# Mutating a minibinder against a YCII-related domain-containing protein

The target is a YCII-related domain-containing protein.

Target sequence: MGYKEMKEYISEGNETMLFVDGFDEALLGLVNIAGPNGSYEAALYDKDLCIGILMKRDGMTEEEAVEYFEYNIASAYVGRGTPAFARIVPIEGV

Starting binder: MRVPVLATGPDGTREPMTLRFSAREAIERLARRAREGRAIVELEIRSADGLEHWTAVVDVREAR

Folding the sequences together gives this model.
């Protein structure tokens, strides 16, 4: 499934679904989060790929890209449909 | 795919949540990367009102 087709599928049932502009290559899909305080749906992104896009496209170092991502993308509150981010955490290097 | 997790809140509070992923291939790709790199998958998610940041460790090795 291509990124455009995936975005259309995800947004078809939720007009307020939010996507991170410029990071389509990092889009993994949809995650529904159901907890004791309710449930909602969010676009799920690969955080490491997002960082890589910043490094490659914008010429950032890894440290700069992580800081930019955390302050400008991950911490942005845009409402109920705010995207979720997944990362791979090395067990031996953590 | 449905994955039960214990999400950790900003003050260290743990809440059970169920994550339901729409793309099995995407989750399997993450699991393969985690197994090959001896790593875990960590999700940064929001509370239902979007105001709190929660972290959930997903053990994709047991996502069957």
């Amino acid at each position: 499934m291509g990124y455009k087709e995936m975005k259309e599928y995800i947004s078809e049932g939720n007009e307020t679904m939010l996507f991170v502009d410029g990071f389509d290559e990092a889009l993994l899909g949809l995650v529904n989060i159901a907890g004791p305080n309710g449930s909602y749906e969010a676009a799920l992104y690969d955080k490491d790929l997002c960082i890589g896009i910043l490094m490659k496209r914008d010429g950032m170092t890894e440290e700069e890209a992580v800081e930019y991502f955390e302050y400008n993308i991950a911490s942005a509150y845009v409402g109920r449909g705010t995207p979720a981010f997944a990362r791979i955490v090395p067990i031996e290097g953590v | 795919m449905r994955v039960p997790v214990l999400a950790t809140g900003p003050d260290g509070t743990r809440e059970p949540m169920t994550l339901r992923f729409s793309a099995r291939e995407a989750i399997e790709r993450l699991a393969r990367r985690a197994r090959e790199g001896r790593a875990i998958v960590e999700l940064e998610i929001r509370s239902a009102d979007g105001l709190e940041h929660w972290t959930a460790v997903v053990d994709v090795r047991e996502a069957r």

All structures and binding outcomes here come from computational prediction, not from measurement.

## Step 1: F21Q

Binder F21, on strand 2, rests against target V31 and L44. With glutamine there, predicted binding is weaker, and the starting design remains the running best. The variant cannot be placed reliably, but a polar amide is probably a poor substitute for a ring between two aliphatic side chains.

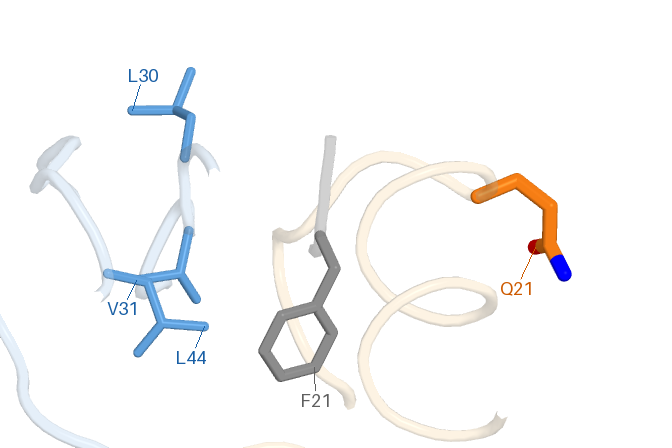
F21Q overlaid on the earlier pose, with the old side chain gray, the new one orange, and target L30, V31 and L44 blue. Each close-up shows one of several predicted models, with close polar atoms joined by dashes; the discussion ignores those that don't recur across predictions.

## Step 2: L19G, F21V and L43K

On the binder's strand 2, L19 touches target V31 and I33, and F21 touches V31 and L44. On strand 3, L43 meets target A86. Mutating all three is predicted to be harmful, so the set is dropped. No dependable pose emerges. Lost hydrophobic packing is the likely cause, though the blame cannot be divided.

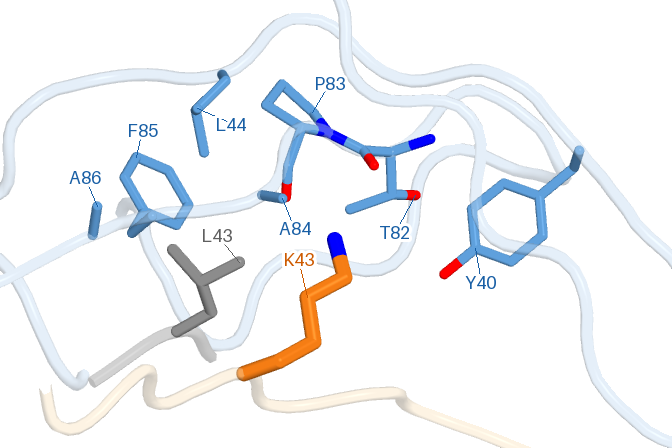
L43K overlaid on the earlier pose, near target L44, F85 and A86.

## Step 3: R20D

Binder R20, on strand 2, lies against target N32 and shares a backbone hydrogen bond with it. Reversing the charge leaves predicted binding about the same, and the running best keeps arginine. Aspartate retains the backbone bond, which suggests that the main chain matters most here in this pose.

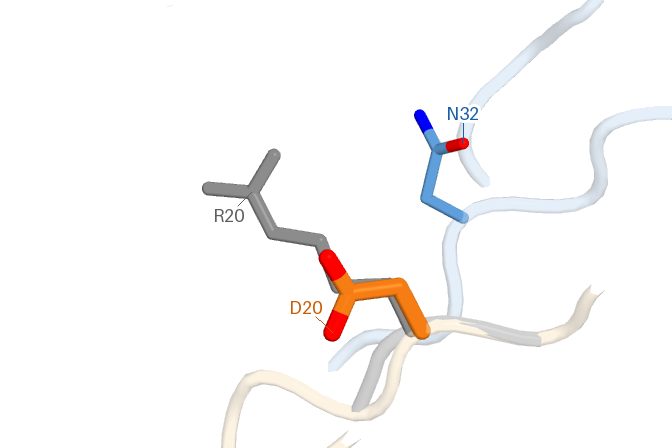
R20D beside target N32.

## Step 4: S47D

Binder S47, on strand 3, only grazes target Y40. Aspartate is predicted to be helpful and joins the running best.

D47 itself just brushes target Y77, but the binder shifts and strand 2 slides by two residues. The backbone of binder T18 now pairs with target N32 instead of A34, and that of binder R20 with target L30 instead of N32. The gain may come from this new register, though the contacts don't show why aspartate favors it.

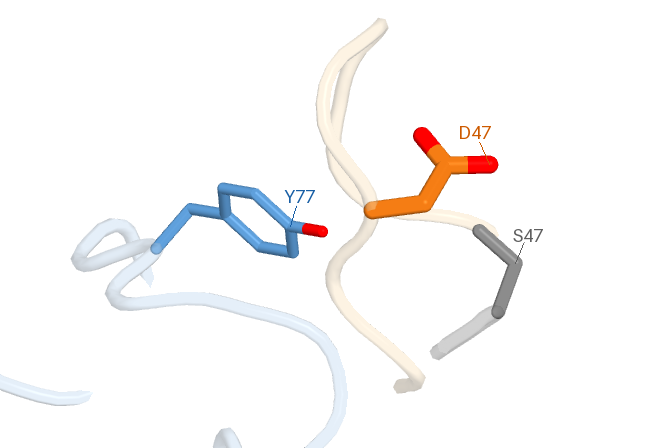
S47D near target Y77, with the old binder overlaid on the new pose.

## Step 5: M17Y

In the shifted strand 2, binder M17 contacts target V31. Tyrosine is predicted to be harmless but no improvement, so methionine stays. The ring lies against target I33 and A34 instead, apparently trading one hydrophobic contact for a comparable one.

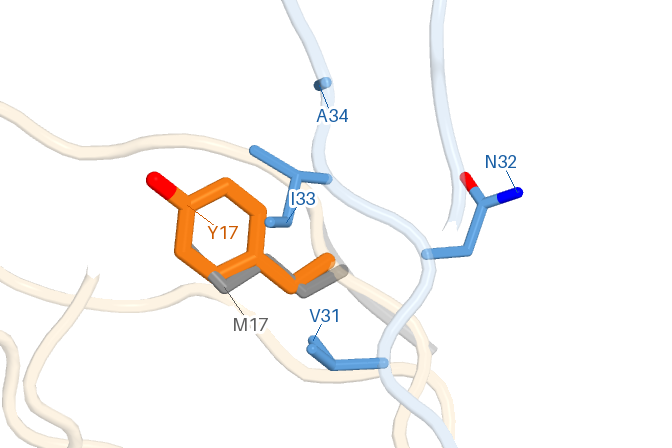
M17Y alongside target V31, I33 and A34.

## Step 6: L30G and L43P

Binder L30, in the helix, leans on target I88, while binder L43 meets A86. Predicted binding is far weaker with this pair, which is discarded. There is no trustworthy pose to inspect. Glycine tends to destabilize helices and proline disrupts strand hydrogen bonding, so the binder's fold may suffer along with its packing.

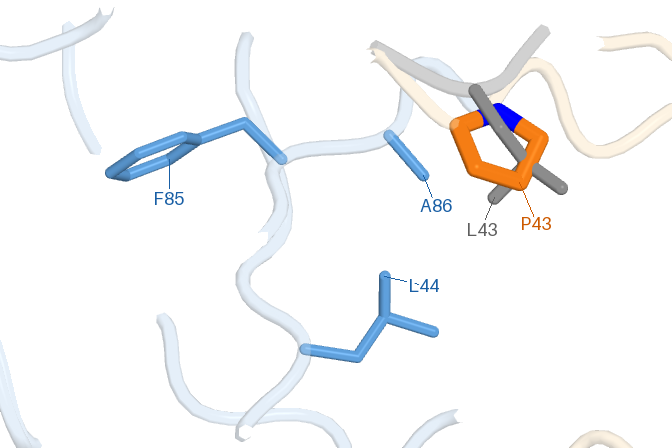
L43P near target L44, F85 and A86.

## Step 7: L43H

This time binder L43, the partner of target A86, changes alone. Histidine weakens predicted binding, and leucine is retained. The new ring still reaches A86, so contact alone seems insufficient: this spot probably prefers a nonpolar side chain.

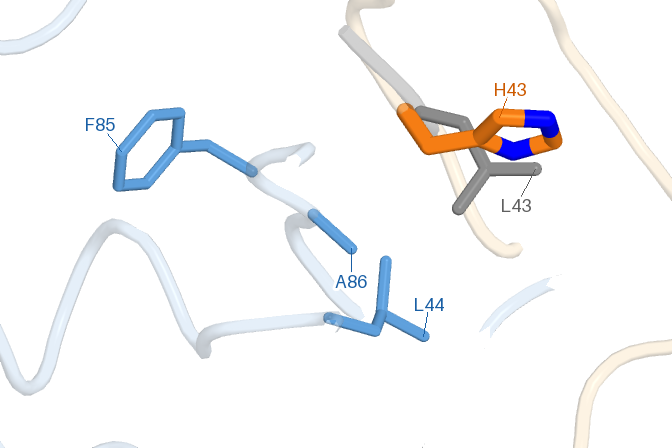
L43H with target L44, F85 and A86.

## Step 8: S22I, R46A and D47M

Binder S22, in a loop, touches target M6 and pairs with the L28 backbone. On strand 3, binder R46 hydrogen-bonds to the target's S75 backbone and lies along S75, Y77 and T82, while binder D47 skims Y77. Predicted binding is stronger, and all three mutations carry forward.

I22 keeps the backbone bond and nestles among target M6, Y9, I10 and G29. Nearby, binder R20 gains a hydrogen bond to target Y9. A46 still touches target S75 and Y77, and M47 makes only glancing contact. Filling the hydrophobic patch with isoleucine is a plausible explanation, but this step does not isolate it.

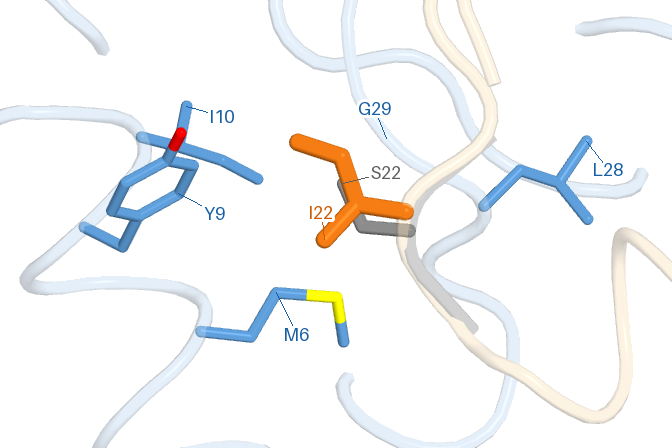
S22I among target M6, Y9, I10, L28 and G29.

## Step 9: E36D and V60L

Binder E36 and V60 sit in loops, neither in steady contact with the target. Together the mutations are predicted to be helpful, and both enter the running best. The new residues make no lasting contact either. Elsewhere, binder E42 gains a salt bridge to target R87 and binder I40 loses touch with I91, but the contacts offer no direct explanation.

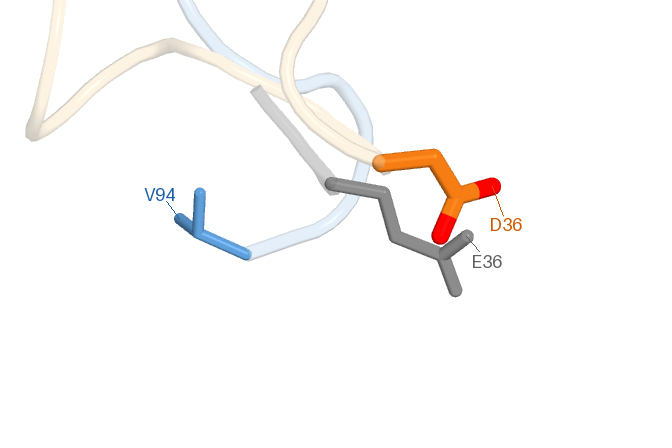
E36D shown with target V94.

## Step 10: I45M and A46N

On strand 3, binder I45 contacts target I33, and binder A46 contacts S75 and Y77. The double mutant has weaker predicted binding and is set aside. M45 adds target A84, and N46 adds T82 and a hydrogen bond to the A74 backbone, while binder A48 loses Y77. The additions may not repay the cost of ordering a flexible methionine or partly burying an amide.

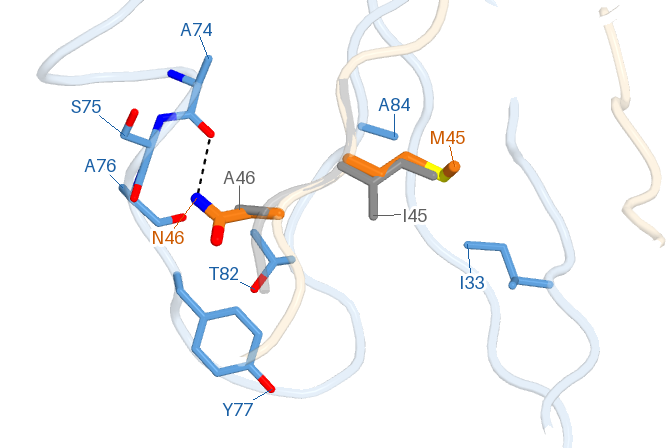
I45M and A46N near target I33, A74, Y77, T82 and A84.

## Step 11: M17L and L30S

Binder M17 now touches target V31 and I33, and the helix residue L30 touches target I88. This combination is predicted to be very harmful and is not kept.

L17 retains only I33. S30 still reaches I88, but in the same helix A26 loses target L28 and R29 loses its salt bridge to target D46. Since position 17 tolerates tyrosine, a helix unsettled by serine is the likelier cause, though neither mutation is tested alone.

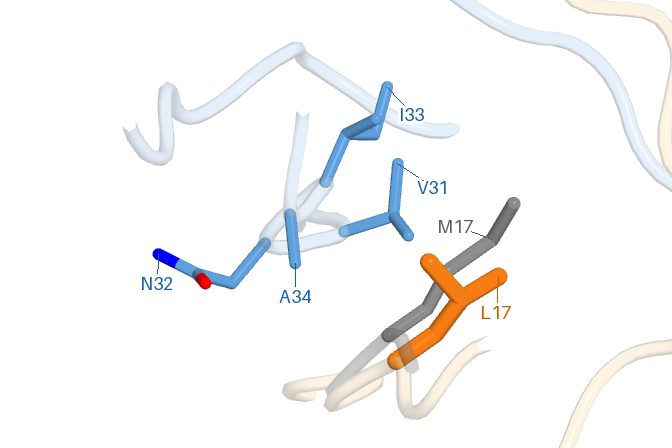
M17L beside target V31, N32, I33 and A34.

## Step 12: L51W

Binder L51, on strand 4, sits against target A74. Tryptophan makes predicted binding weaker, leaving the running best unchanged. It reaches target A74, Y77, T82 and F85 and hydrogen-bonds to the A74 backbone, while binder A46 loses S75 and binder R29 loses I88. The bulky ring may gain its contacts by disturbing the fit elsewhere.

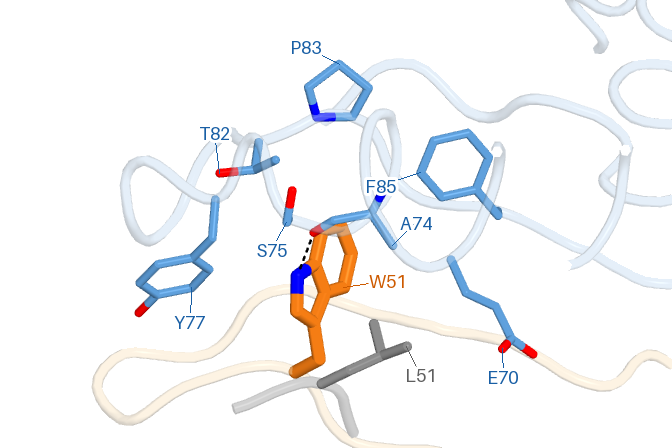
L51W among target A74, Y77, T82 and F85.

## Step 13: E15D and F21D

Both strand 2 residues make only light contact at this point, E15 with target I33 through P36, and F21 with target L28 and L44. Predicted binding is much weaker with two aspartates, and neither is adopted.

D15 grazes target A34. D21 meets target Y9, while binder R20 loses its bond to Y9 and binder I22 loses M6. Given F21Q, position 21 probably needs a hydrophobic group, perhaps to support its neighbors, although E15D could contribute.

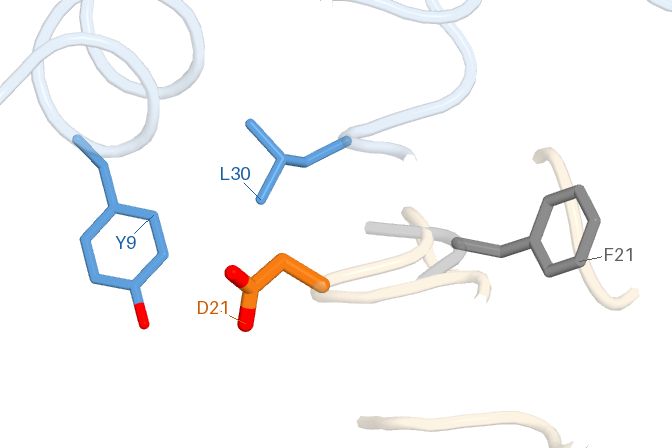
F21D near target Y9 and L30, with the old binder overlaid on the new pose.

## Step 14: I22R, A46P and M47S

Binder I22 occupies the patch at target M6, Y9, I10 and G29. A46 touches target S75 and Y77, and M47 brushes Y40 and Y77. The trio is predicted to be harmful and goes no further.

R22 reaches the same patch, but the bond from binder R20 to target Y9 disappears. P46 leaves target S75 and picks up T82, P83 and A84, and S47 stays marginal. Either a charge in a greasy patch or a proline in a strand could explain the result.

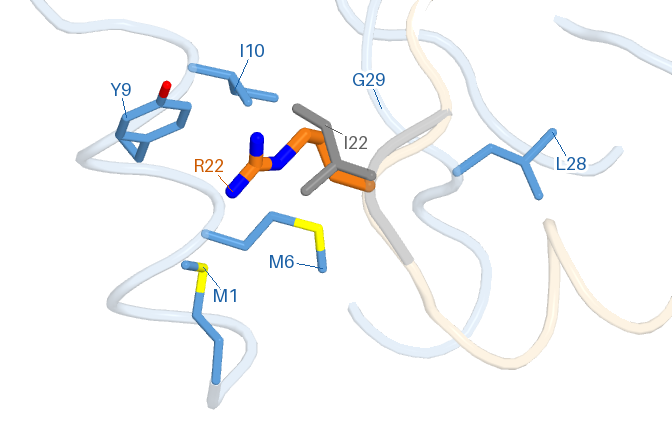
I22R among target M6, Y9, I10 and G29.

## Step 15: E15V and M47D

Binder E15 skims target I33 through P36, and binder M47 lightly touches Y40 and Y77. Predicted binding comes out stronger, making this the running best. V15 only brushes target I33 and A34, and D47 only Y77, so contacts explain little. Valine's preference for strands may help, as may taking an exposed methionine off the surface.

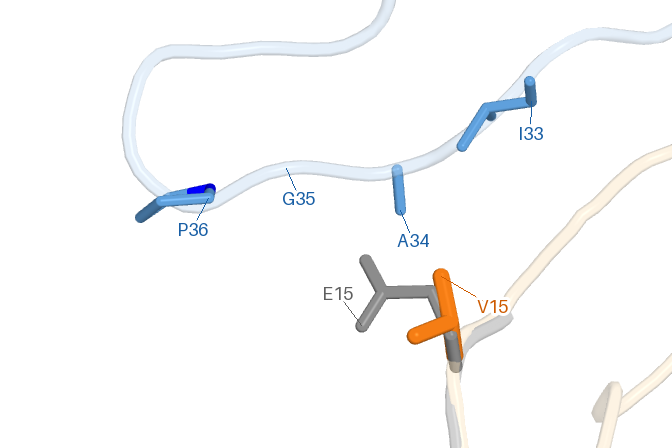
E15V near target I33, A34, G35 and P36.

## Step 16: I40V and E44K

On strand 3, binder I40 touches target V89 and pairs with its backbone. Binder E44 pairs with the target's F85 backbone and forms a salt bridge with K47, although the acidic E70 is also close. The mutations weaken predicted binding and are dropped.

V40 preserves the V89 contacts. K44 gains a salt bridge to target E70 but now faces the positive K47. This suggests K47 is the more valuable partner, though the smaller valine may also cost something.

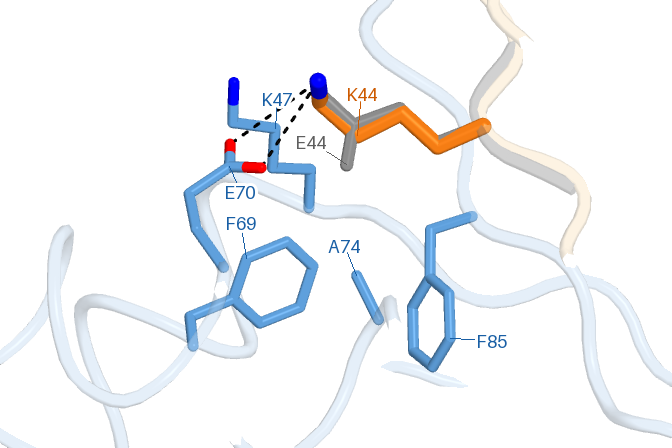
E44K with target K47, E70 and F85.

## Step 17: R35E, E44R and A46R

Binder R35, in a loop, lies against target I91. E44 bridges to target K47, and A46 touches S75 and Y77. Far weaker predicted binding follows, and the running best stands.

E35 ends up near target E92, and R44 bridges to E70 while sitting close to K47. R46 hydrogen-bonds to the target's S75 backbone. The new like-charge pairings plausibly outweigh the added bond, in line with step 16.

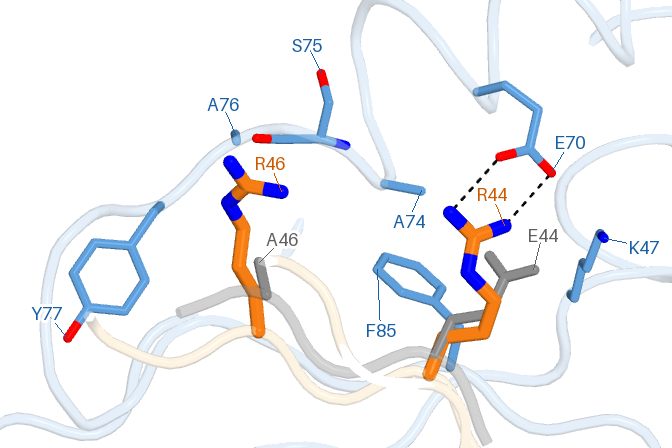
E44R and A46R near target K47, E70, S75 and Y77.

## Step 18: R20V

Binder R20 rests on target L30, pairs with its backbone and hydrogen-bonds to Y9. Valine is predicted to be harmful, so arginine stays. V20 keeps both L30 interactions but loses Y9, the likely reason. That fits the neutral R20D result, which comes from a pose with no Y9 bond to lose.

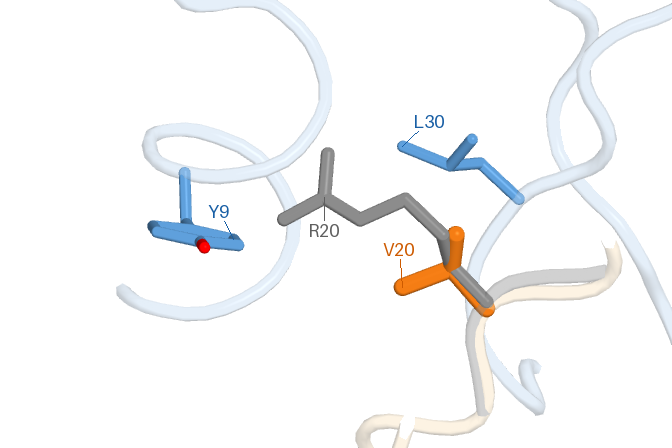
R20V beside target Y9 and L30.

## The overall best and what the target wants

The design from step 15 is the overall best, with predicted binding far stronger than at the start and a confidently modelled interface. It carries E15V, S22I, E36D, R46A, S47D and V60L.

Final binder: MRVPVLATGPDGTRVPMTLRFIAREAIERLARRARDGRAIVELEIADADGLEHWTAVVDLREAR

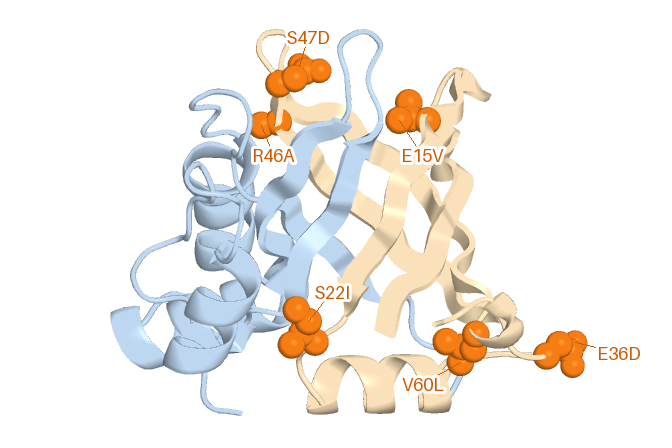
The final complex, with the target pale blue, the binder pale orange and side chains that differ from the start as orange spheres.

The predictions favor a binder that pairs backbone to backbone along two stretches of the target: strand 2 and the following loop along target L28 to A34, and strand 3 along target F85 to V89.

Around that frame they favor hydrophobic side chains: binder F21, I22 in the target's M6/Y9/I10 patch, L30 against target I88, and L43 against target A86. The preferred polar residues are binder R20, bonded to target Y9, and an acid at 44 facing target K47. Salt bridges from binder R29 to target D46 and from binder E42 to target R87 accompany them. Single mutations support the preferences at 20, 21 and 43, and aspartate over serine at 47, while those at 22, 30 and 44 are inferred from combinations.

The predictions argue against polar replacements at the hydrophobic positions, glycine or proline within the helix and strands, a positive charge at binder 44, and tryptophan at 51, even though it touches more of the target.